Fitting a minibinder to ribosomal protein uS11

The surface covered by this 94-residue minibinder was a stretch of beta sheet bordered by loops and lysine-bearing helices. It belonged to uS11, a small ribosomal subunit protein from Pelodictyon phaeoclathratiforme. All structures and binding outcomes here were computed rather than measured.

Target sequence: MATISKKKKKVKVTPEGAVHIKASFNNIMVTITDLQGNTVSWSSAGKNGFKGSKKNTPYASQITSEAAAKEAYDLGMRHVNVFIKGPGAGRDAAIRALQGAGLDVRTIKDITPLPHNGCRPPKRRRV

Starting binder: GEYEELAELKARIYNRLVDLAGADRMGRFRITVYRDPNDGDPRLRITFFSLDGEVQFPQIFGANMLDQFSDEGVDALARFYVDMVEDDEAAHNQ

Structure prediction before any mutation:
């Protein structure tokens, strides 16, 4: 059986990918994928040793993003489209850290849904 | 094979989620091992559902990521998803 794992060590044929910044008020995760959506590197505030309320701070966001971005860069990634979901002050810090790790941020799209309309909690009953 | 290794990873993540979140919350998470229709390679996908029923924060891992899932890696991933569900519940109960 011939080895078809052209992807086992070489994560990409192109240096392009996507960065998904996933945040809540209490946590952040940065996931970097290839163009097919397969995870190339990931990190979270907890994975970097942050605990409790310190998980969703600009500093935790910077460290989390930096860890994921450095790994992706070392694997050959250079150009990314960024997709941000969730609230939080750490979003800008996470984006800046991607750039500081050497990734060329091509686009930034905020895909946060608008569940915070009005005074009521985001209780959407779709059934 | 690689599918079975990802199925074992699914079980490890599931068990950690039960430990952290309790069995009554397990309907808030979905972990699926499947074959990618584009290349036939096995994948593990994890998400949670908001109380509104929306899929949140999907992640997809191939078998090449298995080395990143020590017990600490499994724990970090599970804790992220539990934190997200707890935030969603807190916002809902407000």

In the starting model, the binder's third strand paired with the target, its Ile60 hydrogen bonding backbone to backbone with target Thr39. Binder residues Phe61, Phe69 and Leu77 gathered around target Trp42, while the fourth helix lay across target Ser24, Asn27 and Met29. A script chose the substitutions, and each variant was built from and compared with the current lead, the best design up to that point.

The first variant was Asp52→Glu/Gln59→Asn. Loop residue Asp52 had grazed target Pro122, and Gln59, on the third strand, had hydrogen bonded to target Thr31. With this pair, predicted binding was essentially unaffected. The binder shifted, and Asn59 bonded to target Lys22 and Thr31, suggesting that a shorter amide could serve here.

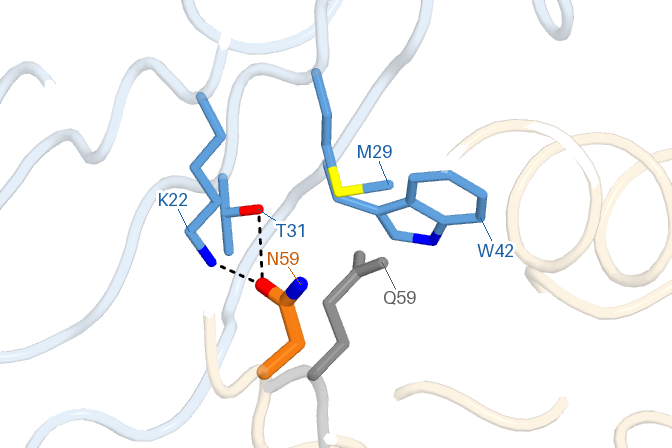
Gln59→Asn, with the old side chain in gray, the new one in orange, and target Lys22, Met29, Thr31 and Trp42 in blue. These views use one predicted model apiece and draw its polar contacts as dashes; a bond that most other predictions lack is treated as absent in the text.

Next came Gln56→Asp/Met65→Leu/Gln68→Asp/Phe80→Ile. On the target, Gln56 had bonded to Lys85, Met65 had touched Thr39 and Val40, Gln68 had skimmed Trp42, Lys47 and Glu71, and Phe80 had covered Asn27 and Met29. When the binder took these on, its modelled engagement was preserved. Asp56 formed salt bridges with target Lys22 and Lys85, perhaps offset by Leu65 losing target Val40 and Asp68 sitting near the like charge of target Glu71.

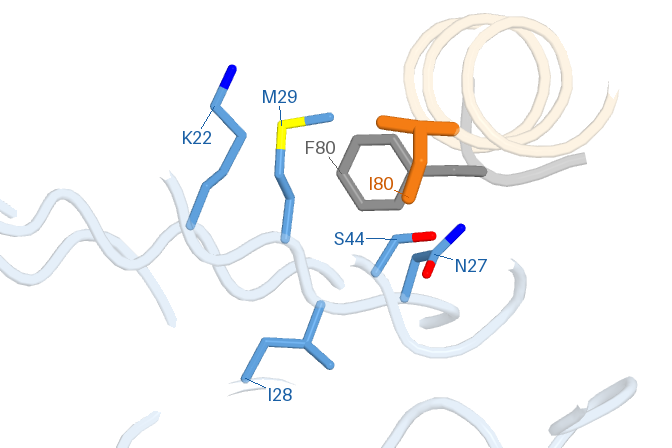
Phe80→Ile beside target Asn27, Met29 and Ser44.

Asp52→Gln/Gln59→Thr returned to the positions by target Pro122 and Thr31. All told, the variant was predicted to bind no differently. Gln52 made no lasting contact, and Thr59 bonded to target Lys22 instead of Thr31, so position 59 seemed to accept several polar side chains.

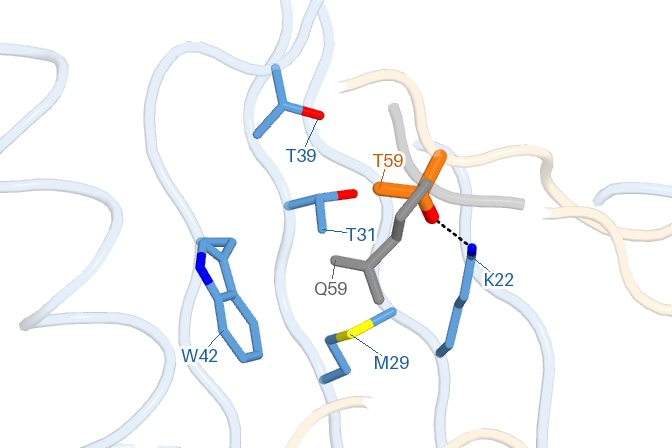
Gln59→Thr beside target Lys22, Met29 and Thr31.

Asp41→Ser/Phe57→Trp changed a second-strand residue with no regular partner and a third-strand ring that rested on target Lys22 and Lys85. Here, predicted binding suffered. Trp57 spread over target His20, Ile21, Lys22 and Met29, while the fourth helix lost packing against target Lys47 and Asn27. The larger ring may have unsettled the fit, though it was not tested alone.

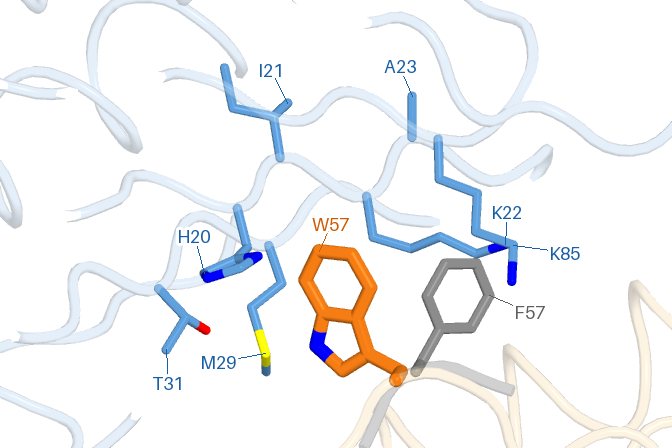
Phe57→Trp among target His20, Ile21, Lys22, Met29 and Lys85.

Asp52→Tyr/Glu54→Gln altered the loop where Asp52 brushed target Pro122 and Glu54 had no stable contact. With both in place, engagement was expected to stay much the same. Tyr52 bonded to target His116 and leaned on Pro122, but the binder moved and its Asp87 lost a hydrogen bond to target Ser24, possibly an even trade.

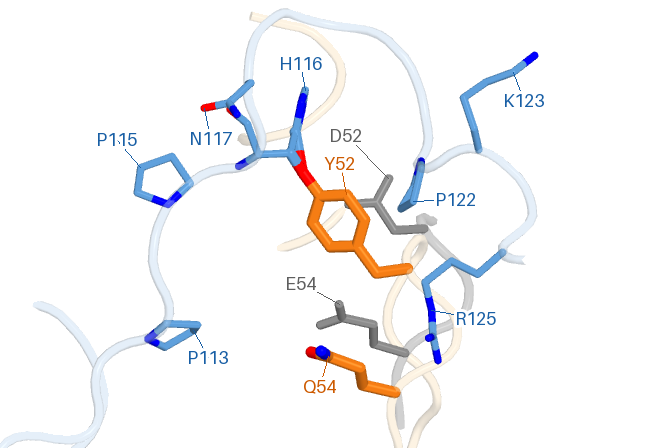
Asp52→Tyr/Glu54→Gln near target His116, Asn117 and Pro122.

Asp52→Ser/Gln56→Tyr/His92→Asp/Gln94→His replaced the residues by target Pro122 and Lys85, plus two unengaged ones at the binder's C-terminal end. Overall, the variant bound about as well in the prediction. Ser52 bonded to target Asn117, Tyr56 lay against target Lys85, and His94 reached target Pro121, Pro122 and Arg125. Contacts with the target's tail appeared to be worth little.

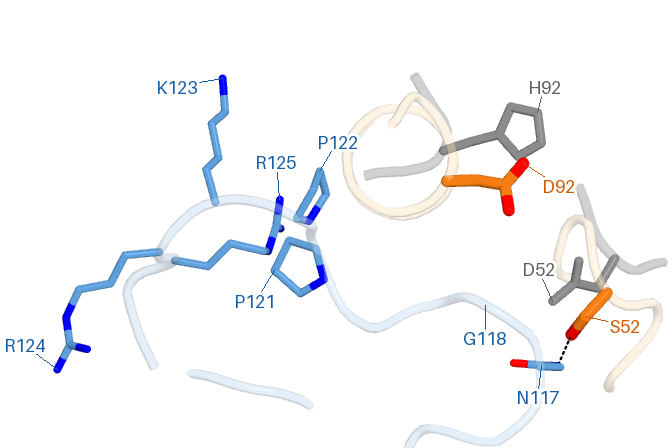
Asp52→Ser/His92→Asp near target Asn117, Gly118 and Pro122.

Phe57→Tyr/Ala91→Asp modified the ring on target Lys22 and Lys85 and a fourth-helix alanine that had no partner. As for predicted binding, it barely moved. The binder repositioned, with Tyr57 bonding to target His20 and Asp91 to target Asn26. Lost packing against target Val40 and Lys47 may have cancelled those gains.

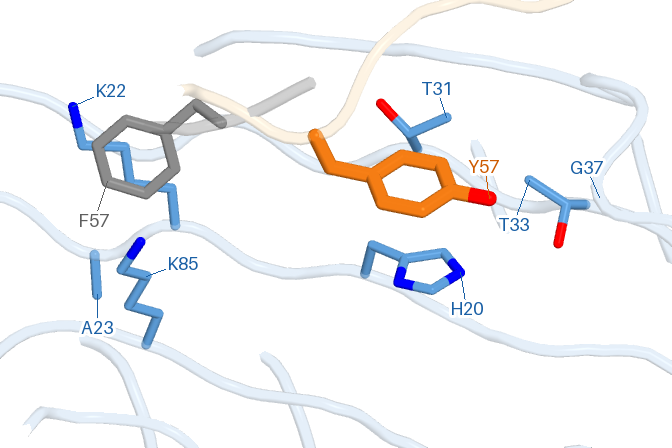
Phe57→Tyr among target His20, Lys22, Thr31 and Thr33.

In Asp52→Ser/Pro58→Lys, the aspartate had lightly touched target Pro122, and the proline's backbone had bonded to target Lys22. Once the binder took on this pair, its predicted engagement was greatly enhanced, and the variant became the current lead. Neither new residue held a steady contact. Elsewhere, binder Gln56 now bonded to target Lys85 through its backbone, and binder Asp87 settled against target Phe25, which hardly explains so large a gain. Proline lacks a backbone NH and fits poorly in many strands, so removing it may have helped the third strand.

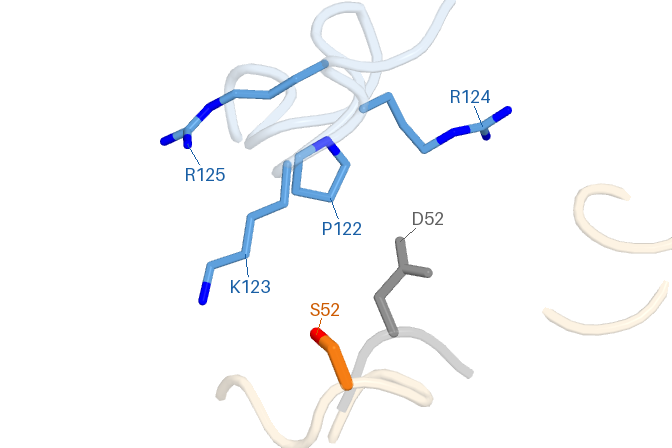
Asp52→Ser near target Pro122, Lys123, Arg124 and Arg125.

Lys58→Pro/Gln68→Asp/Gly73→Asn followed. Lys58 had no partner, while Gln68 in the third helix and Gly73 in the fourth both skimmed target Trp42. All told, the variant was predicted to bind more weakly. Asp68 formed a salt bridge with target Lys47, which Asn73 also touched, but binder Gln56 lost its backbone bond to target Lys85. That fitted the idea of an unhelpful proline without proving it.

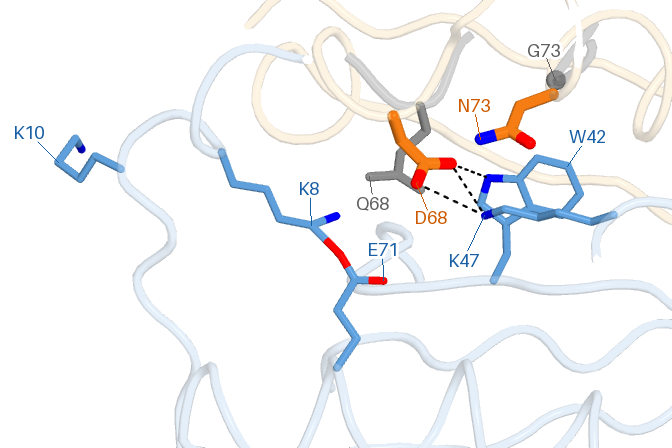
Gln68→Asp/Gly73→Asn beside target Trp42, Lys47 and Glu71.

Before Gln56→Ile/Met84→Glu/Asp87→Leu, the Gln56 backbone had bonded to target Lys85, Met84 had rested on target Lys22, and Asp87 had bonded to target Ser24 and the Phe25 backbone. With this set, modelled binding declined. Ile56 kept the backbone bond and Glu84 paired with target Lys22, but Leu87 could only pack where aspartate had hydrogen bonded. That loss, or a charge at the formerly hydrophobic position 84, could have been the cost.

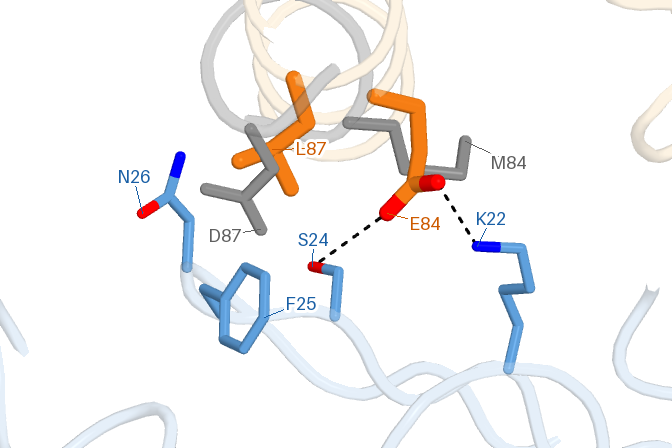
Met84→Glu/Asp87→Leu beside target Lys22, Ser24, Phe25 and Asn26.

Glu5→Ala/Phe57→Trp/Met65→Val/Phe69→Trp involved residues that, respectively, grazed target Lys6 and lay against target Lys22, Thr39 with Val40, and Trp42. When the binder carried all four, its predicted engagement was severely impaired. Trp69 stayed on target Trp42 and Trp57 again spread toward target His20, but Val65 scarcely reached target Thr39. Trp57 was a suspect again, as was valine, which is short and poorly suited to helices.

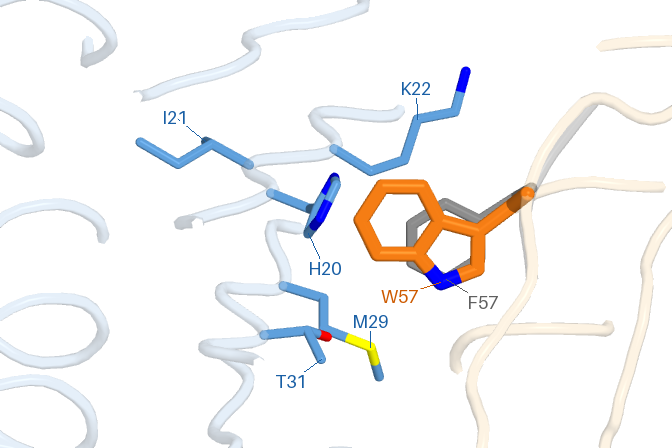
Phe57→Trp among target His20, Ile21, Lys22 and Met29.

In Arg43→His/Asn64→Tyr/Met65→Leu/Asp87→Trp, Arg43 had bonded to target Asn38, and Asn64 had brushed target Lys9, Val11 and Thr39. Met65 had covered target Thr39 and Val40, and Asp87 had held target Ser24 and Phe25. Altogether, the variant was computed to bind far more weakly. The new aromatics found broad packing, but the hydrogen bonds from positions 43 and 87 vanished, the binder shifted, and its Asp83 lost a salt bridge to target Lys55. Bulk apparently could not replace these polar contacts.

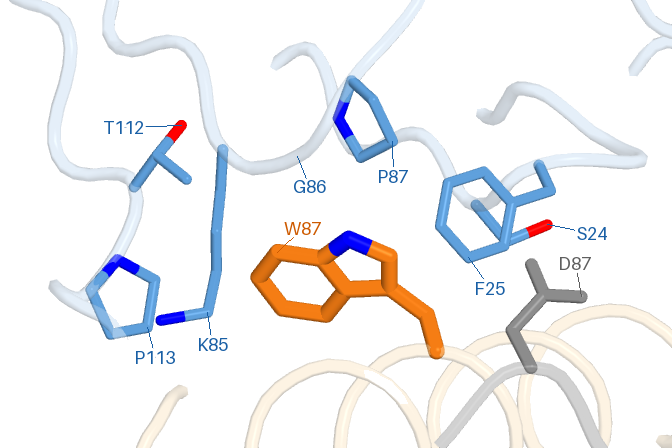
Asp87→Trp among target Ser24, Phe25, Pro87 and Pro113.

Gln56→Asp/Gly62→Met/Gln68→Asp changed the glutamine bonded to target Lys85, a loop glycine without contacts, and the glutamine skimming target Trp42 and Lys47. In this case, predicted binding improved, and the variant became the current lead. Asp56 formed salt bridges with target Lys22 and Lys85, Met62 lay on target Asn38, and Asp68 engaged target Trp42 and Lys47, despite nearby Glu71. Matching acids to lysines plausibly helped, but both aspartates had appeared earlier without a gain, so Met62 or the surrounding sequence probably mattered too.

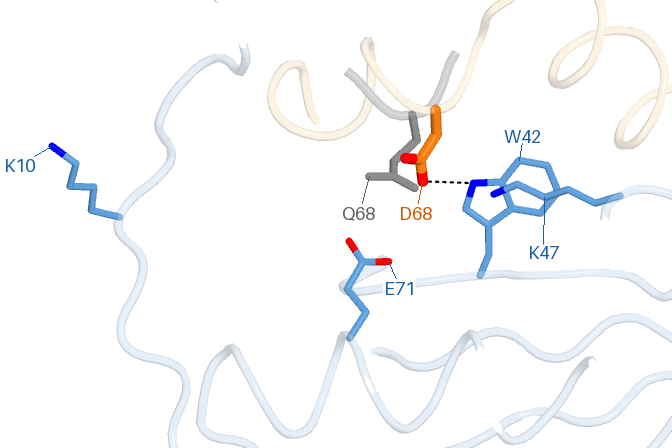
Gln68→Asp beside target Lys10, Trp42, Lys47 and Glu71.

Gly73→Asn/Arg79→Gln lay in the fourth helix, where Gly73 just reached target Trp42 and Arg79 had no lasting partner. With these on the binder, modelled engagement was preserved. Asn73 nestled against target Trp42 and Lys47, while the binder shifted and its Asp68 let go of that tryptophan, perhaps exchanging one contact for another.

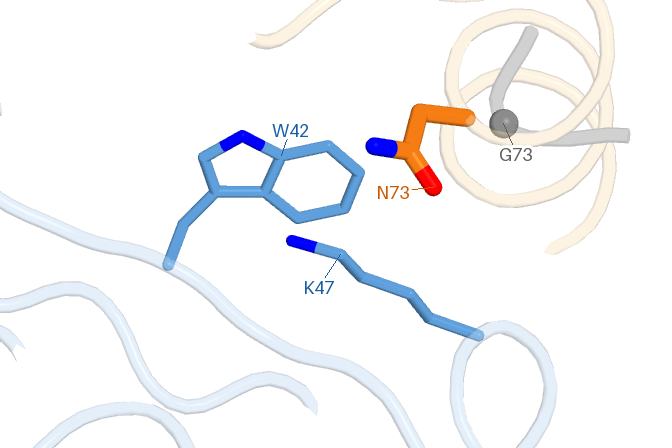
Gly73→Asn beside target Trp42 and Lys47.

In Ala7→Leu/Asn64→Ser/Gly73→Asn/Met84→Leu, Ala7 had been free of the target, Asn64 and Met84 had rested on target Lys9 and Lys22, and Gly73 had grazed target Trp42. On balance, the variant was predicted to bind no differently. Ser64 made a backbone bond to target Lys7, and Leu84 took over methionine's packing. Asn73 again gained target Trp42 as Asp68 lost it, apparently another even exchange.

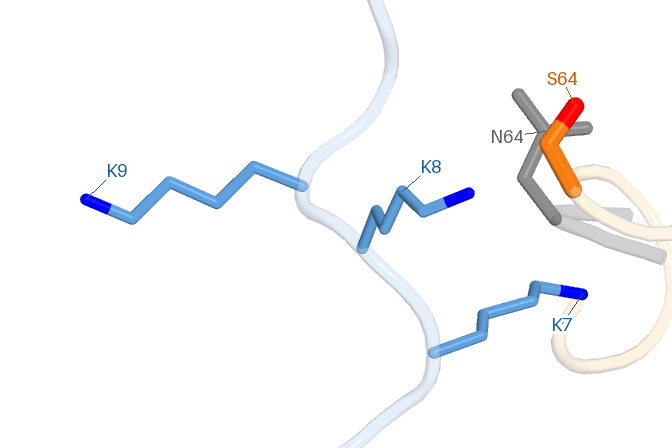
Asn64→Ser near target Lys7, Lys8 and Lys9.

Leu51→Trp/Asp68→Gln replaced an unengaged loop leucine and the aspartate holding target Trp42 and Lys47. With this pair, predicted binding suffered badly. Trp51 found no partner, and Gln68 bonded to target Glu71 instead. The binder moved, its Met65 leaving target Val40 and its Phe69 leaving target Trp42. Losing the salt bridge was a plausible cause, although an indirect effect of the bulky Trp51 could not be excluded.

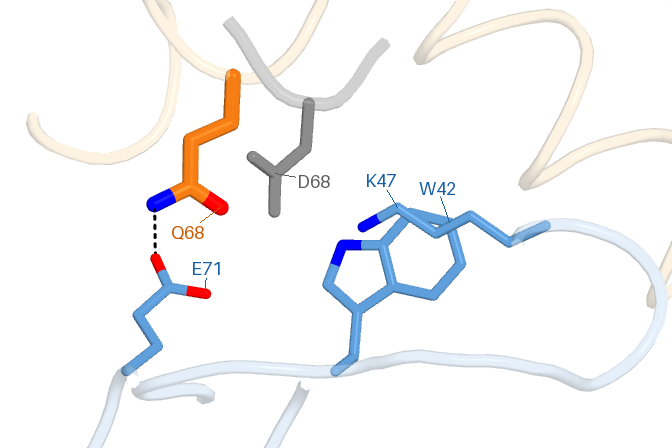
Asp68→Gln beside target Trp42, Lys47 and Glu71.

Of the residues replaced in Ser50→Thr/Asn64→Ser/Val85→Ala, only Asn64 had a steady contact, with target Lys9. When the binder adopted these, its expected engagement stayed about level. Ser64 lay against target Lys10 and the other two remained uninvolved, so one neighboring lysine seemed as good as another.

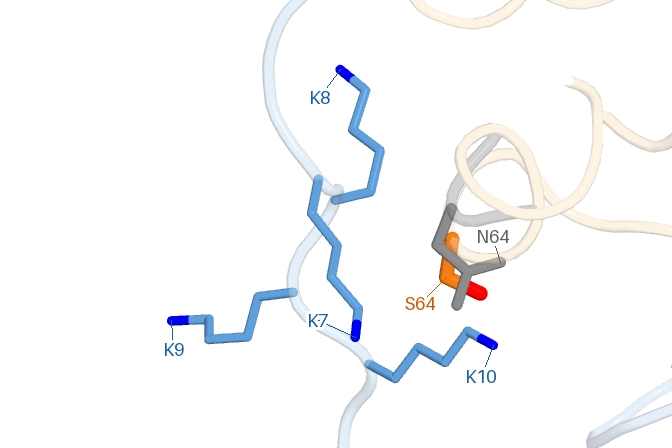
Asn64→Ser near target Lys7, Lys8, Lys9 and Lys10.

Gly1→Ser/Lys58→Ser/Asn64→Ser/Met84→Leu combined two noncontacting positions with those resting on target Lys9 and Lys22. All told, the variant was predicted to bind much like the current lead. Ser64 touched target Lys10, Leu84 kept target Lys22, and Ser58 had no partner. That serine could stand in at 58 suggested the earlier gain had not depended on lysine itself.

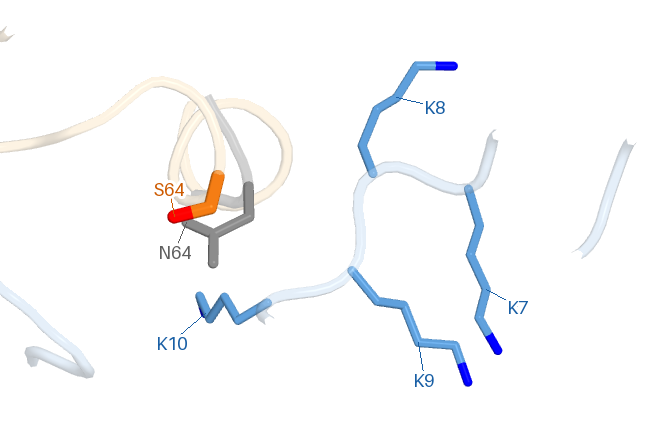
Asn64→Ser alongside target Lys7 through Lys10.

In Lys58→Ser/Asn64→Ser/Gly73→Asn/Met84→Leu, Lys58 had been unengaged, Asn64 and Met84 had lain on target Lys9 and Lys22, and Gly73 had brushed target Trp42. For this combination, predicted binding improved slightly, making it the current lead. Ser64 and Leu84 kept those partners, and Asn73 pressed against target Trp42 and Lys47, though binder Asp68 lost its packing on the tryptophan. Each substitution had already appeared in a variant that made no difference, so the small gain could not be assigned to any one.

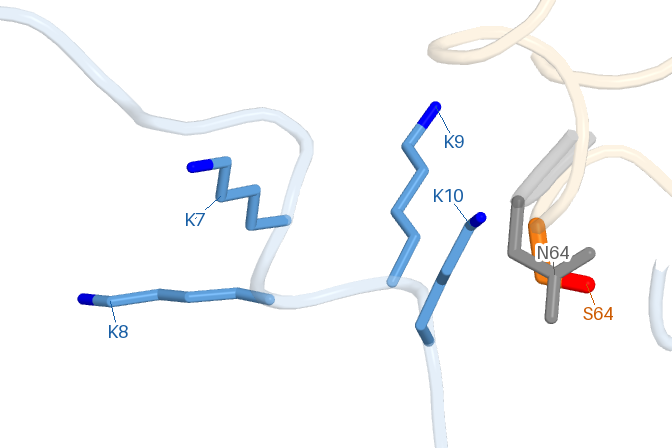
Asn64→Ser shown with target Lys7, Lys8, Lys9 and Lys10.

That variant was the best overall, with a confidently modelled interface and far better predicted binding than the start. It carried Asp52→Ser/Gln56→Asp/Pro58→Ser/Gly62→Met/Asn64→Ser/Gln68→Asp/Gly73→Asn/Met84→Leu.

Final binder: GEYEELAELKARIYNRLVDLAGADRMGRFRITVYRDPNDGDPRLRITFFSLSGEVDFSQIFMASMLDDFSDENVDALARFYVDLVEDDEAAHNQ

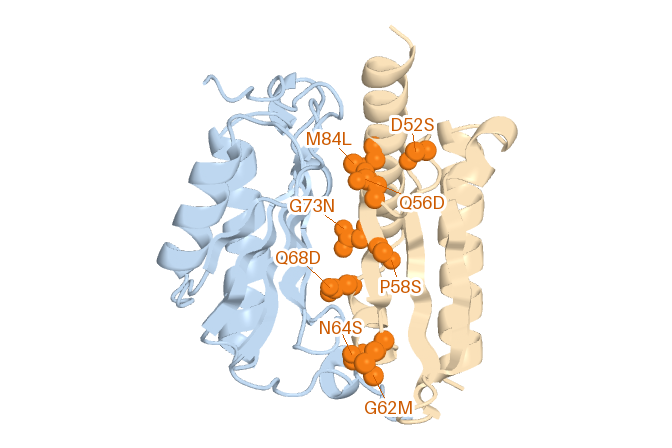
The whole final complex, with the target in pale blue, the binder in pale orange, and side chains that differ from the start as orange spheres.

For this target, the predictions favored a proline-free binder strand, with Ile60 paired to target Thr39, and hydrophobic packing beside it. Binder Phe61, Phe69 and Leu77 surrounded target Trp42, Met65 covered target Thr39 and Val40, and Phe57, Phe80 and Leu84 lay around target Lys22 and Met29. Position 59 accepted several polar side chains, and position 84 took methionine or leucine.

Around that core, the predictions favored acids facing lysines: binder Asp56 at target Lys22 and Lys85, Asp68 at target Lys10 and Lys47, and Asp83 at target Lys55. They also favored keeping the hydrogen bonds from binder Arg43 to target Asn38, where binder Met62 packed too, and from Asp87 to the backbone of target Phe25. Added contacts with the target's tails brought no clear benefit. The choices to avoid, all inferred from variants with several substitutions, were proline at binder position 58, tryptophan at 57, valine at 65, a large hydrophobic residue at 87, and giving up the acid at 68 once it was in place.